Changing a nanobody against a Weissella IrrE N-terminal-like protein

The target is an IrrE N-terminal-like domain-containing protein from Weissella, possibly just one domain of it: MIPNNLEEVEALLDMKIYQAGIQLFEDEWESDDPDVAFRTNDDEYLIIMNTNFKTPYTRVHRKAHEFSHTLYSDIQHGEAYHFSPYLRNKDEVVANHGGIKILTEIIYHEMPLEERDWMKFMDVMNLPIEYESIVQECVRTA

The starting nanobody, numbered sequentially like the target: EVQLVESGGGVVQPGGSLRLSCVASRISVSTHIMAWYRQTPGNQRDWLATIFKGELTIYADSVKGRFTVSRDNAKNTVYLQMNSLRPEDTALYYCRDITLDYWGQGTLVTVSS

Structure prediction before any mutation:
């Protein structure tokens, strides 16, 4: 059951980020530049959500995407990866897929397969049609 | 071409303070992620502090509470205020524009009696 209010999902996502040892911040930039995942040195990562980032994507999707970068992308020491919903850029395909996987696991892991509604997930997350195959796969395998 | 010029290095006694400056050209420090690093001979560069595009700053544990990164947008300059300096802080200090991956030339800090 996916709630219309994503606050509970975001709280669970935040908990996973903290359990992974990743620092999560909000910062207000003058620009509307996208959120970032950043590697300080060795294995220290952080996520910064820009409160001035203007985008139709939900905050929980944006955050899961950055978390996916810290888990699945090879961020070089001192580098930053910005949020990008572009599914044809191969560097961002991994992050978008991983973000959807994380969110579907939070929402559906205890739900019987026949009760999992991938179309509702698309609607609540305000995801464009290009995400359908990723969402169907992640919902099915959660 | 982006240029970052560090200055303010020198010799200081243990317990002393020093303020490093990094003057940028051809970029605005207010819209870039900027950081300070240091390097001792034979070692990799150690990250010290980052100032993000807003007011968020983060520090390595080894300098937290002693060092403060800041910027002055009117002077297009990033600062590293270093307090309670120790001999192990002796290093070449670098400014870096994380957004574009540019480095300054470094400024030498020596902490010795």
């Amino acid at each position: 059951m996916i709630p219309n209010n994503l606050e509970e999902v975001e709280a669970l996502l935040d908990m996973k980020i903290y359990q992974a040892g990743i620092q999560l911040f909000e910062d207000e930039w003058e620009s509307d530049d996208p959120d970032v995942a950043f590697r300080t040195n060795d294995d220290e990562y952080l996520i910064i959500m820009n409160t001035n980032f203007k985008t139709p994507y939900t905050r929980v999707h944006r955050k899961a995407h950055e978390f996916s970068h810290t888990l699945y992308s090879d961020i070089q020491h001192g580098e930053a990866y910005h949020f990008s919903p572009y599914l044809r850029n191969k560097d961002e395909v991994v992050a978008n897929h991983g973000g959807i996987k994380i969110l579907t696991e939070i929402i559906y892991h205890e739900m019987p397969l026949e009760e999992r509604d991938w179309m509702k997930f698309m609607d609540v997350m305000n995801l464009p049609i290009e995400y359908e195959s990723i969402v169907q796969e992640c919902v099915r395998t959660a | 071409e982006v240029q970052l010029v560090e200055s303010g290095g020198g010799v200081v006694q243990p317990g002393g303070s020093l303020r490093l400056s990094c003057v940028a050209s051809r970029i605005s420090v207010s819209t870039h992620i900027m950081a300070w690093y240091r390097q001792t001979p034979g070692n990799q560069r150690d990250w010290l502090a980052t100032i993000f595009k807003g007011e968020l700053t983060i520090y390595a544990d080894s300098v937290k509470g002693r060092f403060t990164v800041s910027r002055d947008n009117a002077k297009n300059t990033v600062y590293l205020q270093m307090n309670s300096l120790r001999p192990e802080d002796t290093a070449l200090y670098y400014c870096r524009d994380i957004t574009l991956d540019y480095w300054g030339q470094g400024t030498l800090v020596t902490v010795s009696s």

All structures and binding outcomes here are computational predictions, and none has been measured.

In the G54P/L56F mutant, predicted recognition of the target is poorer. Both changes are in the binder's CDR2, where G54 and L56 make backbone hydrogen bonds to target D27, and L56 also lies against F25, D27 and I48. Proline restricts the backbone and phenylalanine needs more room, so either could disturb this fit. The mutant has no reliable placement on the target, and the starting sequence remains the working design.

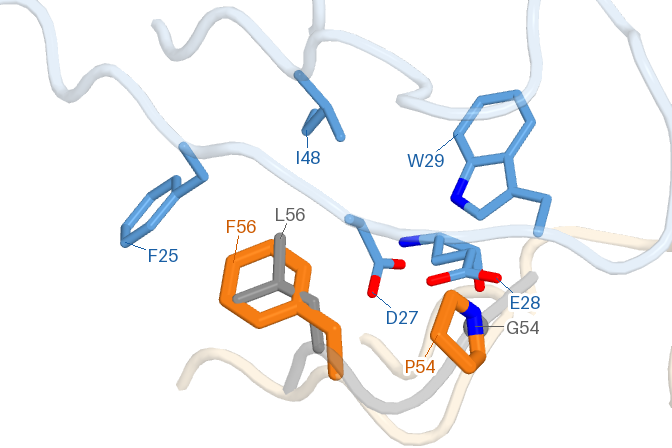
G54P/L56F laid onto the earlier pose near target F25, D27 and I48, with old side chains gray, new ones orange and target residues blue. In every panel, a dashed line is a polar contact in that particular model; the text follows the consensus of the predictions, so the two can differ.

I33R, in CDR1, seems to hurt modelled binding. The isoleucine only grazes target A80, and the arginine mutant gives no trustworthy complex. A long, charged side chain may be hard to accommodate here, but so slight an original contact explains little.

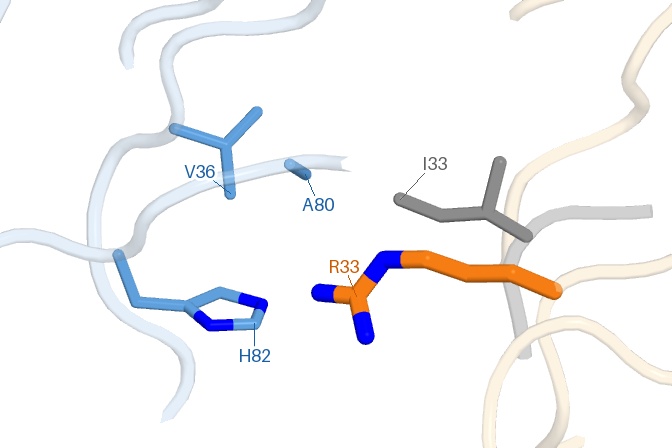
I33R beside target V36, A80 and H82.

Putting R96T into the working design loosens its predicted grip. This CDR3 arginine just brushes target H77 and G78, and with threonine the binding position becomes uncertain. Its reach or its positive charge may matter against this acidic target, although the contacts don't establish that.

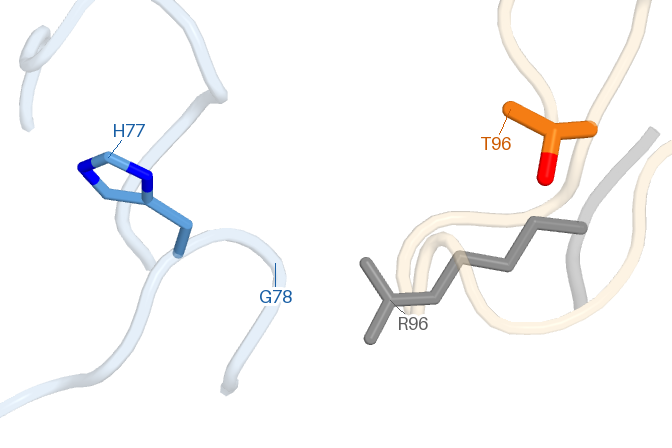
R96T beside target H77 and G78.

The K53V mutant is a weaker binder in the model. In CDR2, K53 rests against target W29 and forms a salt bridge with D33. Valine cannot make that bridge, and it also branches close to the backbone. With no dependable structure to inspect, it is unclear which difference matters.

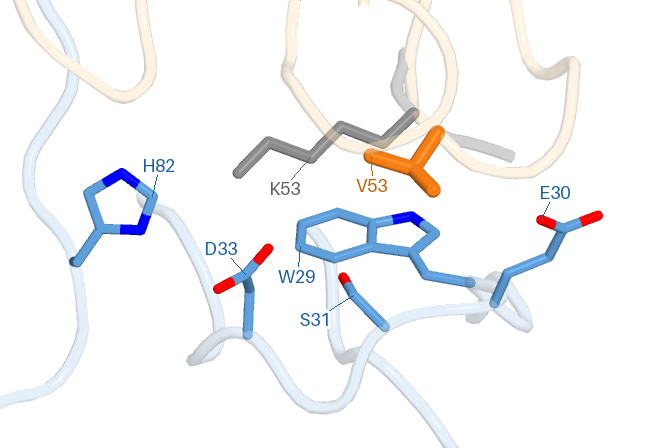
K53V near target W29, S31 and D33.

With G54N, the computed outcome is a decline in binding. The glycine's hydrogen bond to target D27 uses its backbone, so in principle asparagine could keep it, yet the mutant finds no convincing position. There may be little room for a side chain here.

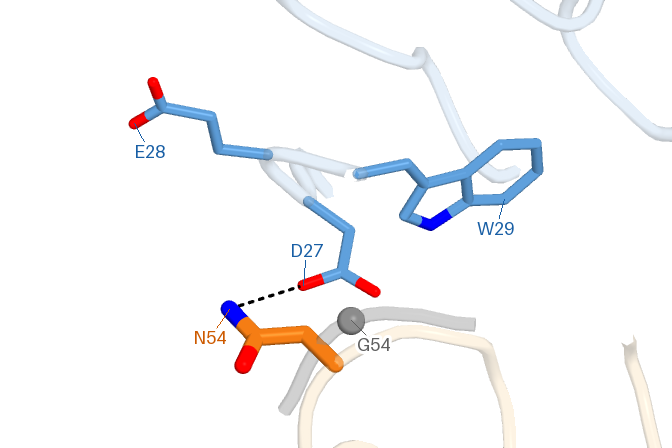
G54N alongside target D27, E28 and W29.

For I98E, recognition of the target is predicted to be poorer. The CDR3 isoleucine sits against target F38 and G78, while the glutamate mutant cannot be placed with confidence. A carboxylate is probably a poor partner for that aromatic surface, particularly with the target's E79 next to G78.

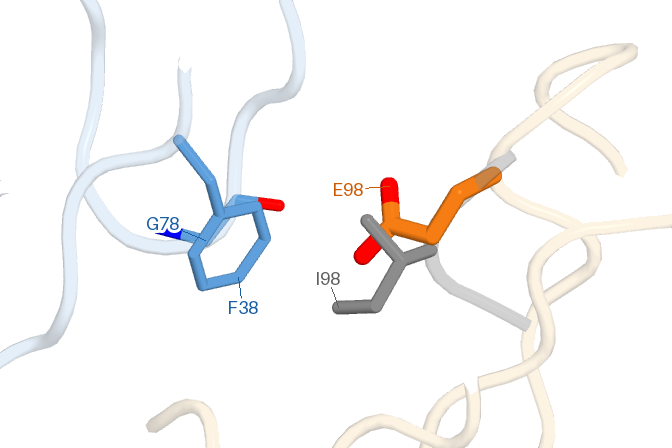
I98E beside target F38 and G78.

G54Y seems to hurt predicted binding badly. It puts a large ring where the glycine backbone meets target D27, and no credible complex emerges. Tyrosine costs more than asparagine did, which fits crowding at this point in the loop.

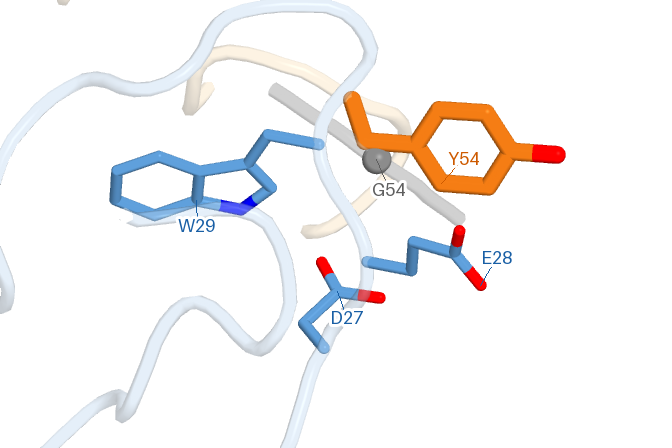
G54Y alongside target D27, E28 and W29.

Adding K53P improves the modelled grip, and this mutant becomes the working design. Proline keeps the contact with target W29 and gives up the salt bridge to D33, so that bridge is dispensable. Elsewhere, binder S30 gains a hydrogen bond to target E30, Y37 gains one to the G78 backbone, and W47 meets F38. Binder L56 loses its packing against D27, and I98 draws away from F38 and G78. My inference is that proline holds CDR2 in a useful shape while offering its ring to the tryptophan.

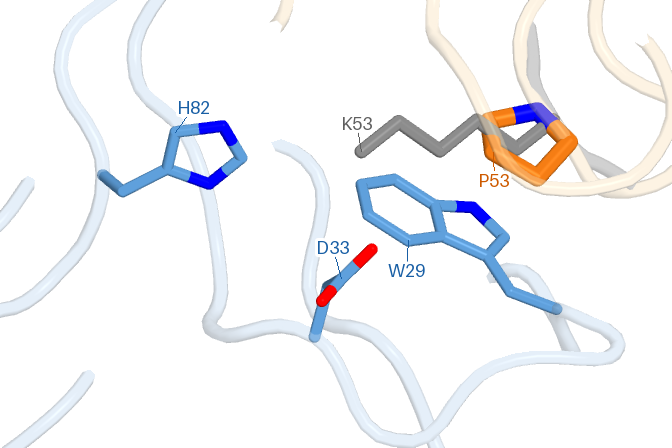
K53P near target W29, D33 and H82.

Modelled with the target, P53I is a much weaker binder. It replaces the proline lying against target W29, and the complex is no longer well defined. Like valine, isoleucine is hydrophobic but lacks the ring that constrains the backbone, so hydrophobicity alone appears insufficient.

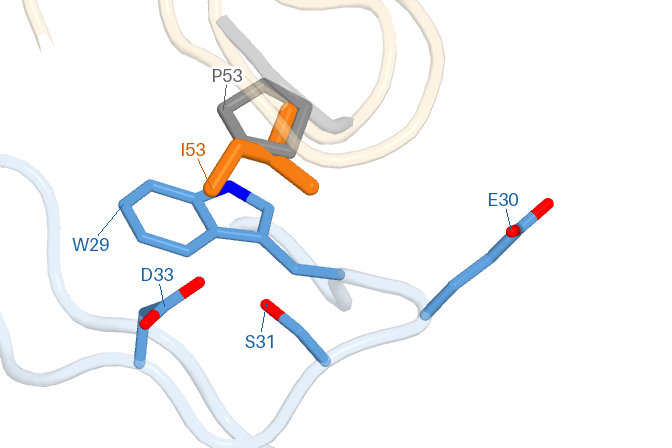
P53I near target W29, E30, S31 and D33.

The double change P53L/E55H brings a decline in predicted binding. It alters both the proline at target W29 and the glutamate whose backbone bonds to D27, and leaves no reliable set of new contacts. Losing proline would fit the previous result, but the histidine's share cannot be separated out.

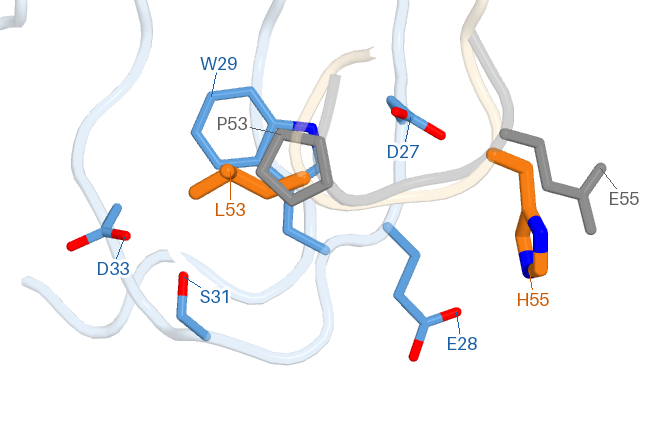
P53L/E55H near target D27, W29 and D33.

In the S30M mutant, predicted recognition is better, so the working design now carries S30M/K53P. This CDR1 position trades a hydrogen bond to target E30 for packing against the same residue, plausibly along the glutamate's nonpolar stem. Binder P53 gains a backbone-to-backbone hydrogen bond with E30, F52 shifts from target F38 to W29, and L56 regains its packing against D27. The benefit may come from this wider settling as much as from the methionine itself.

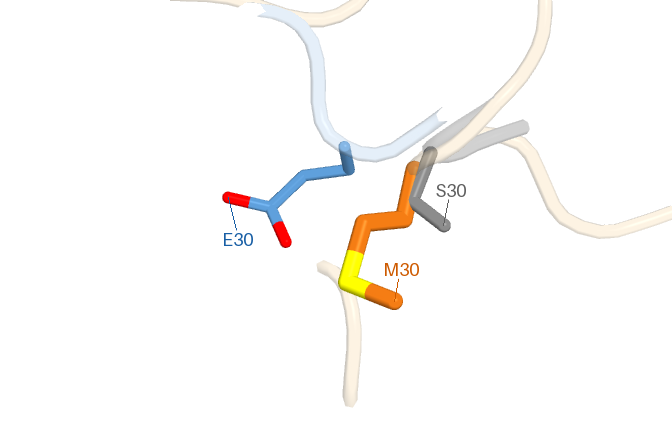
S30M beside target E30.

I98K seems to hurt computed binding severely. By now I98 only skims target F38, G78 and A80. Lysine adds a hydrogen bond to the G78 backbone, but binder W47 loses its backbone bond to target N41, and L56 loses its packing against D27. Those shifts don't clearly explain so large a drop. Since glutamate also did worse, the site may disfavor charge of either sign.

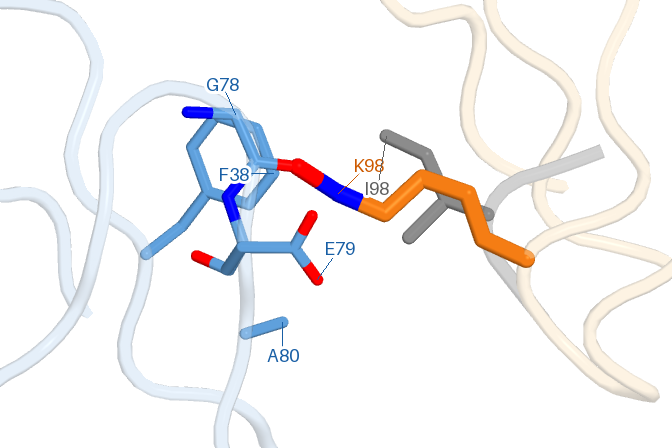
I98K near target F38, G78, E79 and A80.

Introducing P53Y greatly loosens the predicted grip. The proline both contacts target W29 and shares a backbone hydrogen bond with E30, whereas the tyrosine mutant has no settled position. An aromatic ring might look attractive beside tryptophan, but this site seems to prefer proline's compact, constrained shape.

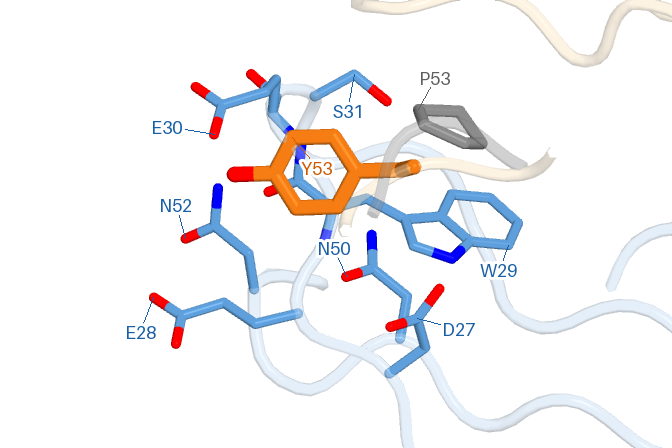
P53Y laid onto the earlier pose near target W29, E30 and S31.

The L56I mutant is about equally good as a binder in the model, and is not carried forward. Isoleucine covers the same target residues, F25, D27 and I48, without the backbone bond to D27. Binder T50 and F52 pick up contact with target F38, and F52 also reaches L46, while P53 loses its backbone bond to E30. These gains and losses apparently balance.

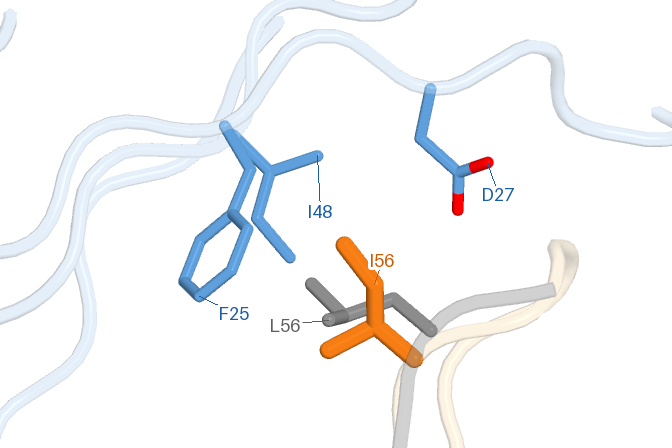
L56I against target F25, D27 and I48.

With I33M/L56V, the predicted outcome is essentially no change, and the working design stays as it is. Binder I33 has only faint contact with target W29, V36 and H82, whereas methionine settles against A80. Valine retains the leucine's contacts with F25, D27 and I48, including the backbone bond. Binder F52 again gains F38 and L46 as P53 loses its bond to E30. Together with L56I, this suggests that position 56 accepts several aliphatic shapes.

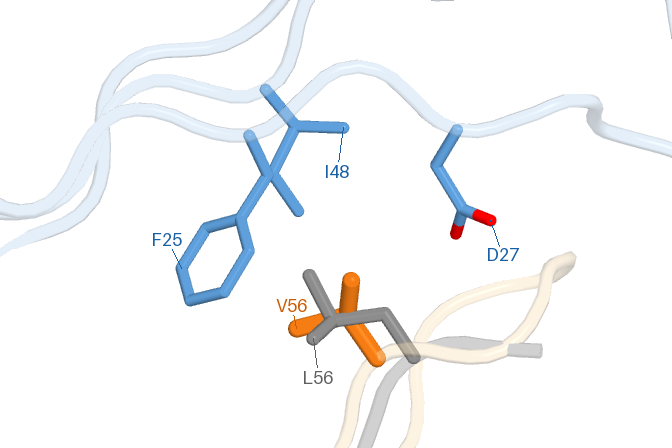
L56V against target F25, D27 and I48.

In the F52Q/G54V mutant, modelled recognition is far poorer. Binder F52 lies against target W29 and I48, and G54 now only lightly touches D27, E28 and W29. The mutant yields no believable arrangement. Glutamine removes an aromatic contact and valine adds bulk where other side chains have fared badly, so either or both could be responsible.

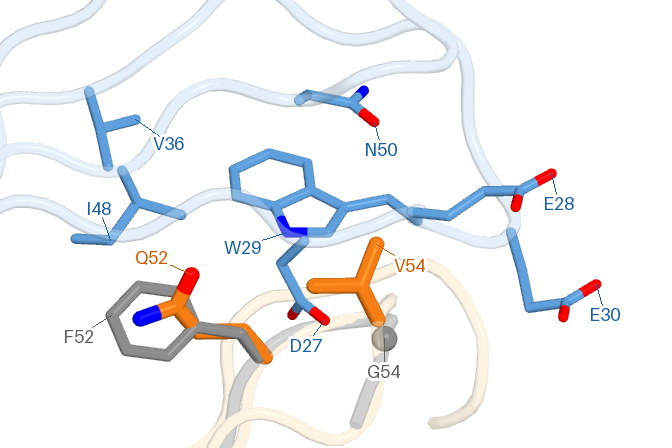
F52Q/G54V laid onto the earlier pose near target D27, W29 and I48.

E55T/I58P seems to help predicted binding greatly, and both CDR2 changes join the working design. Where E55 made only a backbone hydrogen bond to target D27, threonine keeps that bond, adds another and nestles against the aspartate. It also removes a negative charge beside an acidic residue. At position 58, isoleucine contacted target F38 and L46, while proline contacts F38 and T40.

Around them, binder T50 and F52 gain contact with F38, and W47 with H77. Three hydrogen bonds disappear: binder Y37 to target G78, W47 to N41, and L56 to D27. A better fit at D27 and around F38 plausibly outweighs these losses, but neither change is tested alone, so the credit belongs to the pair.

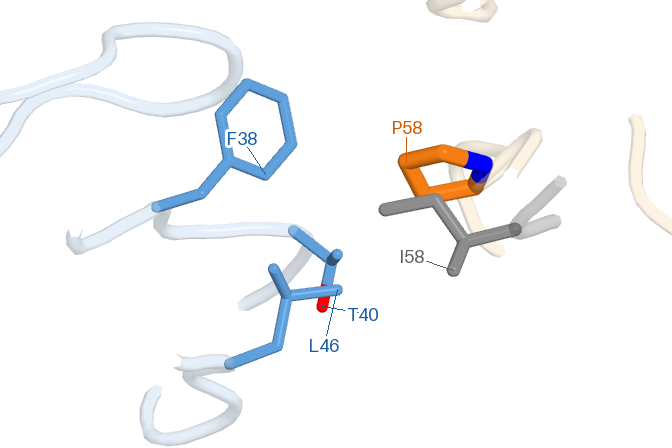
I58P near target F38, T40 and L46.

The best design overall is S30M/K53P/E55T/I58P, which has a confidently modelled interface and is predicted to bind far better than the start: EVQLVESGGGVVQPGGSLRLSCVASRISVMTHIMAWYRQTPGNQRDWLATIFPGTLTPYADSVKGRFTVSRDNAKNTVYLQMNSLRPEDTALYYCRDITLDYWGQGTLVTVSS

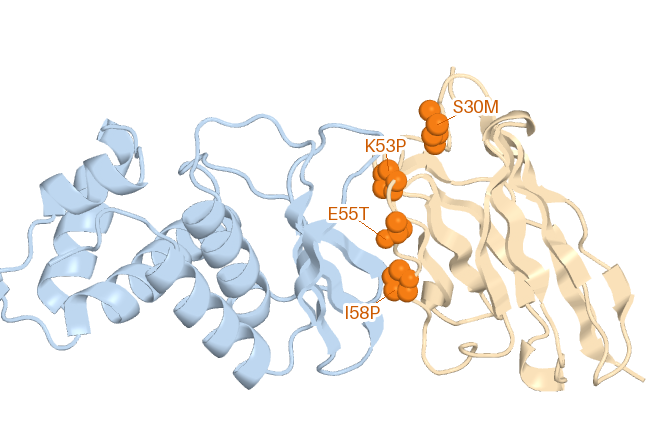
The whole final complex, with the target pale blue, the binder pale orange and the side chains that differ from the start as orange spheres.

For this target, the predictions favor an interface centered on CDR2 that covers a largely hydrophobic strand surface and the neighboring loop. Target F38 is surrounded by binder W47, T50, F52 and P58, with the framework tryptophan also reaching T40, H77 and G78. The aromatic F52 spans target W29, F38 and I48. Position 56 covers F25 and I48 and suits an aliphatic side chain, whether leucine, isoleucine or, as tested alongside I33M, valine.

At the target's W29 and E30 loop, the favored residues are proline at binder position 53 and methionine at 30, supported by T31 and I33. Target D27 is well served by a small hydrogen-bonding threonine at 55, at least together with P58. At the margins, binder R96 forms a salt bridge with target E79, and framework D61 hydrogen-bonds to N41, although it sits close to the like-charged E44.

The predictions argue against replacing G54 or P53, shortening R96 to threonine, putting arginine at 33, or placing either charge at 98. They favor a well-shaped CDR2 with close packing, even at the cost of an individual salt bridge or hydrogen bond.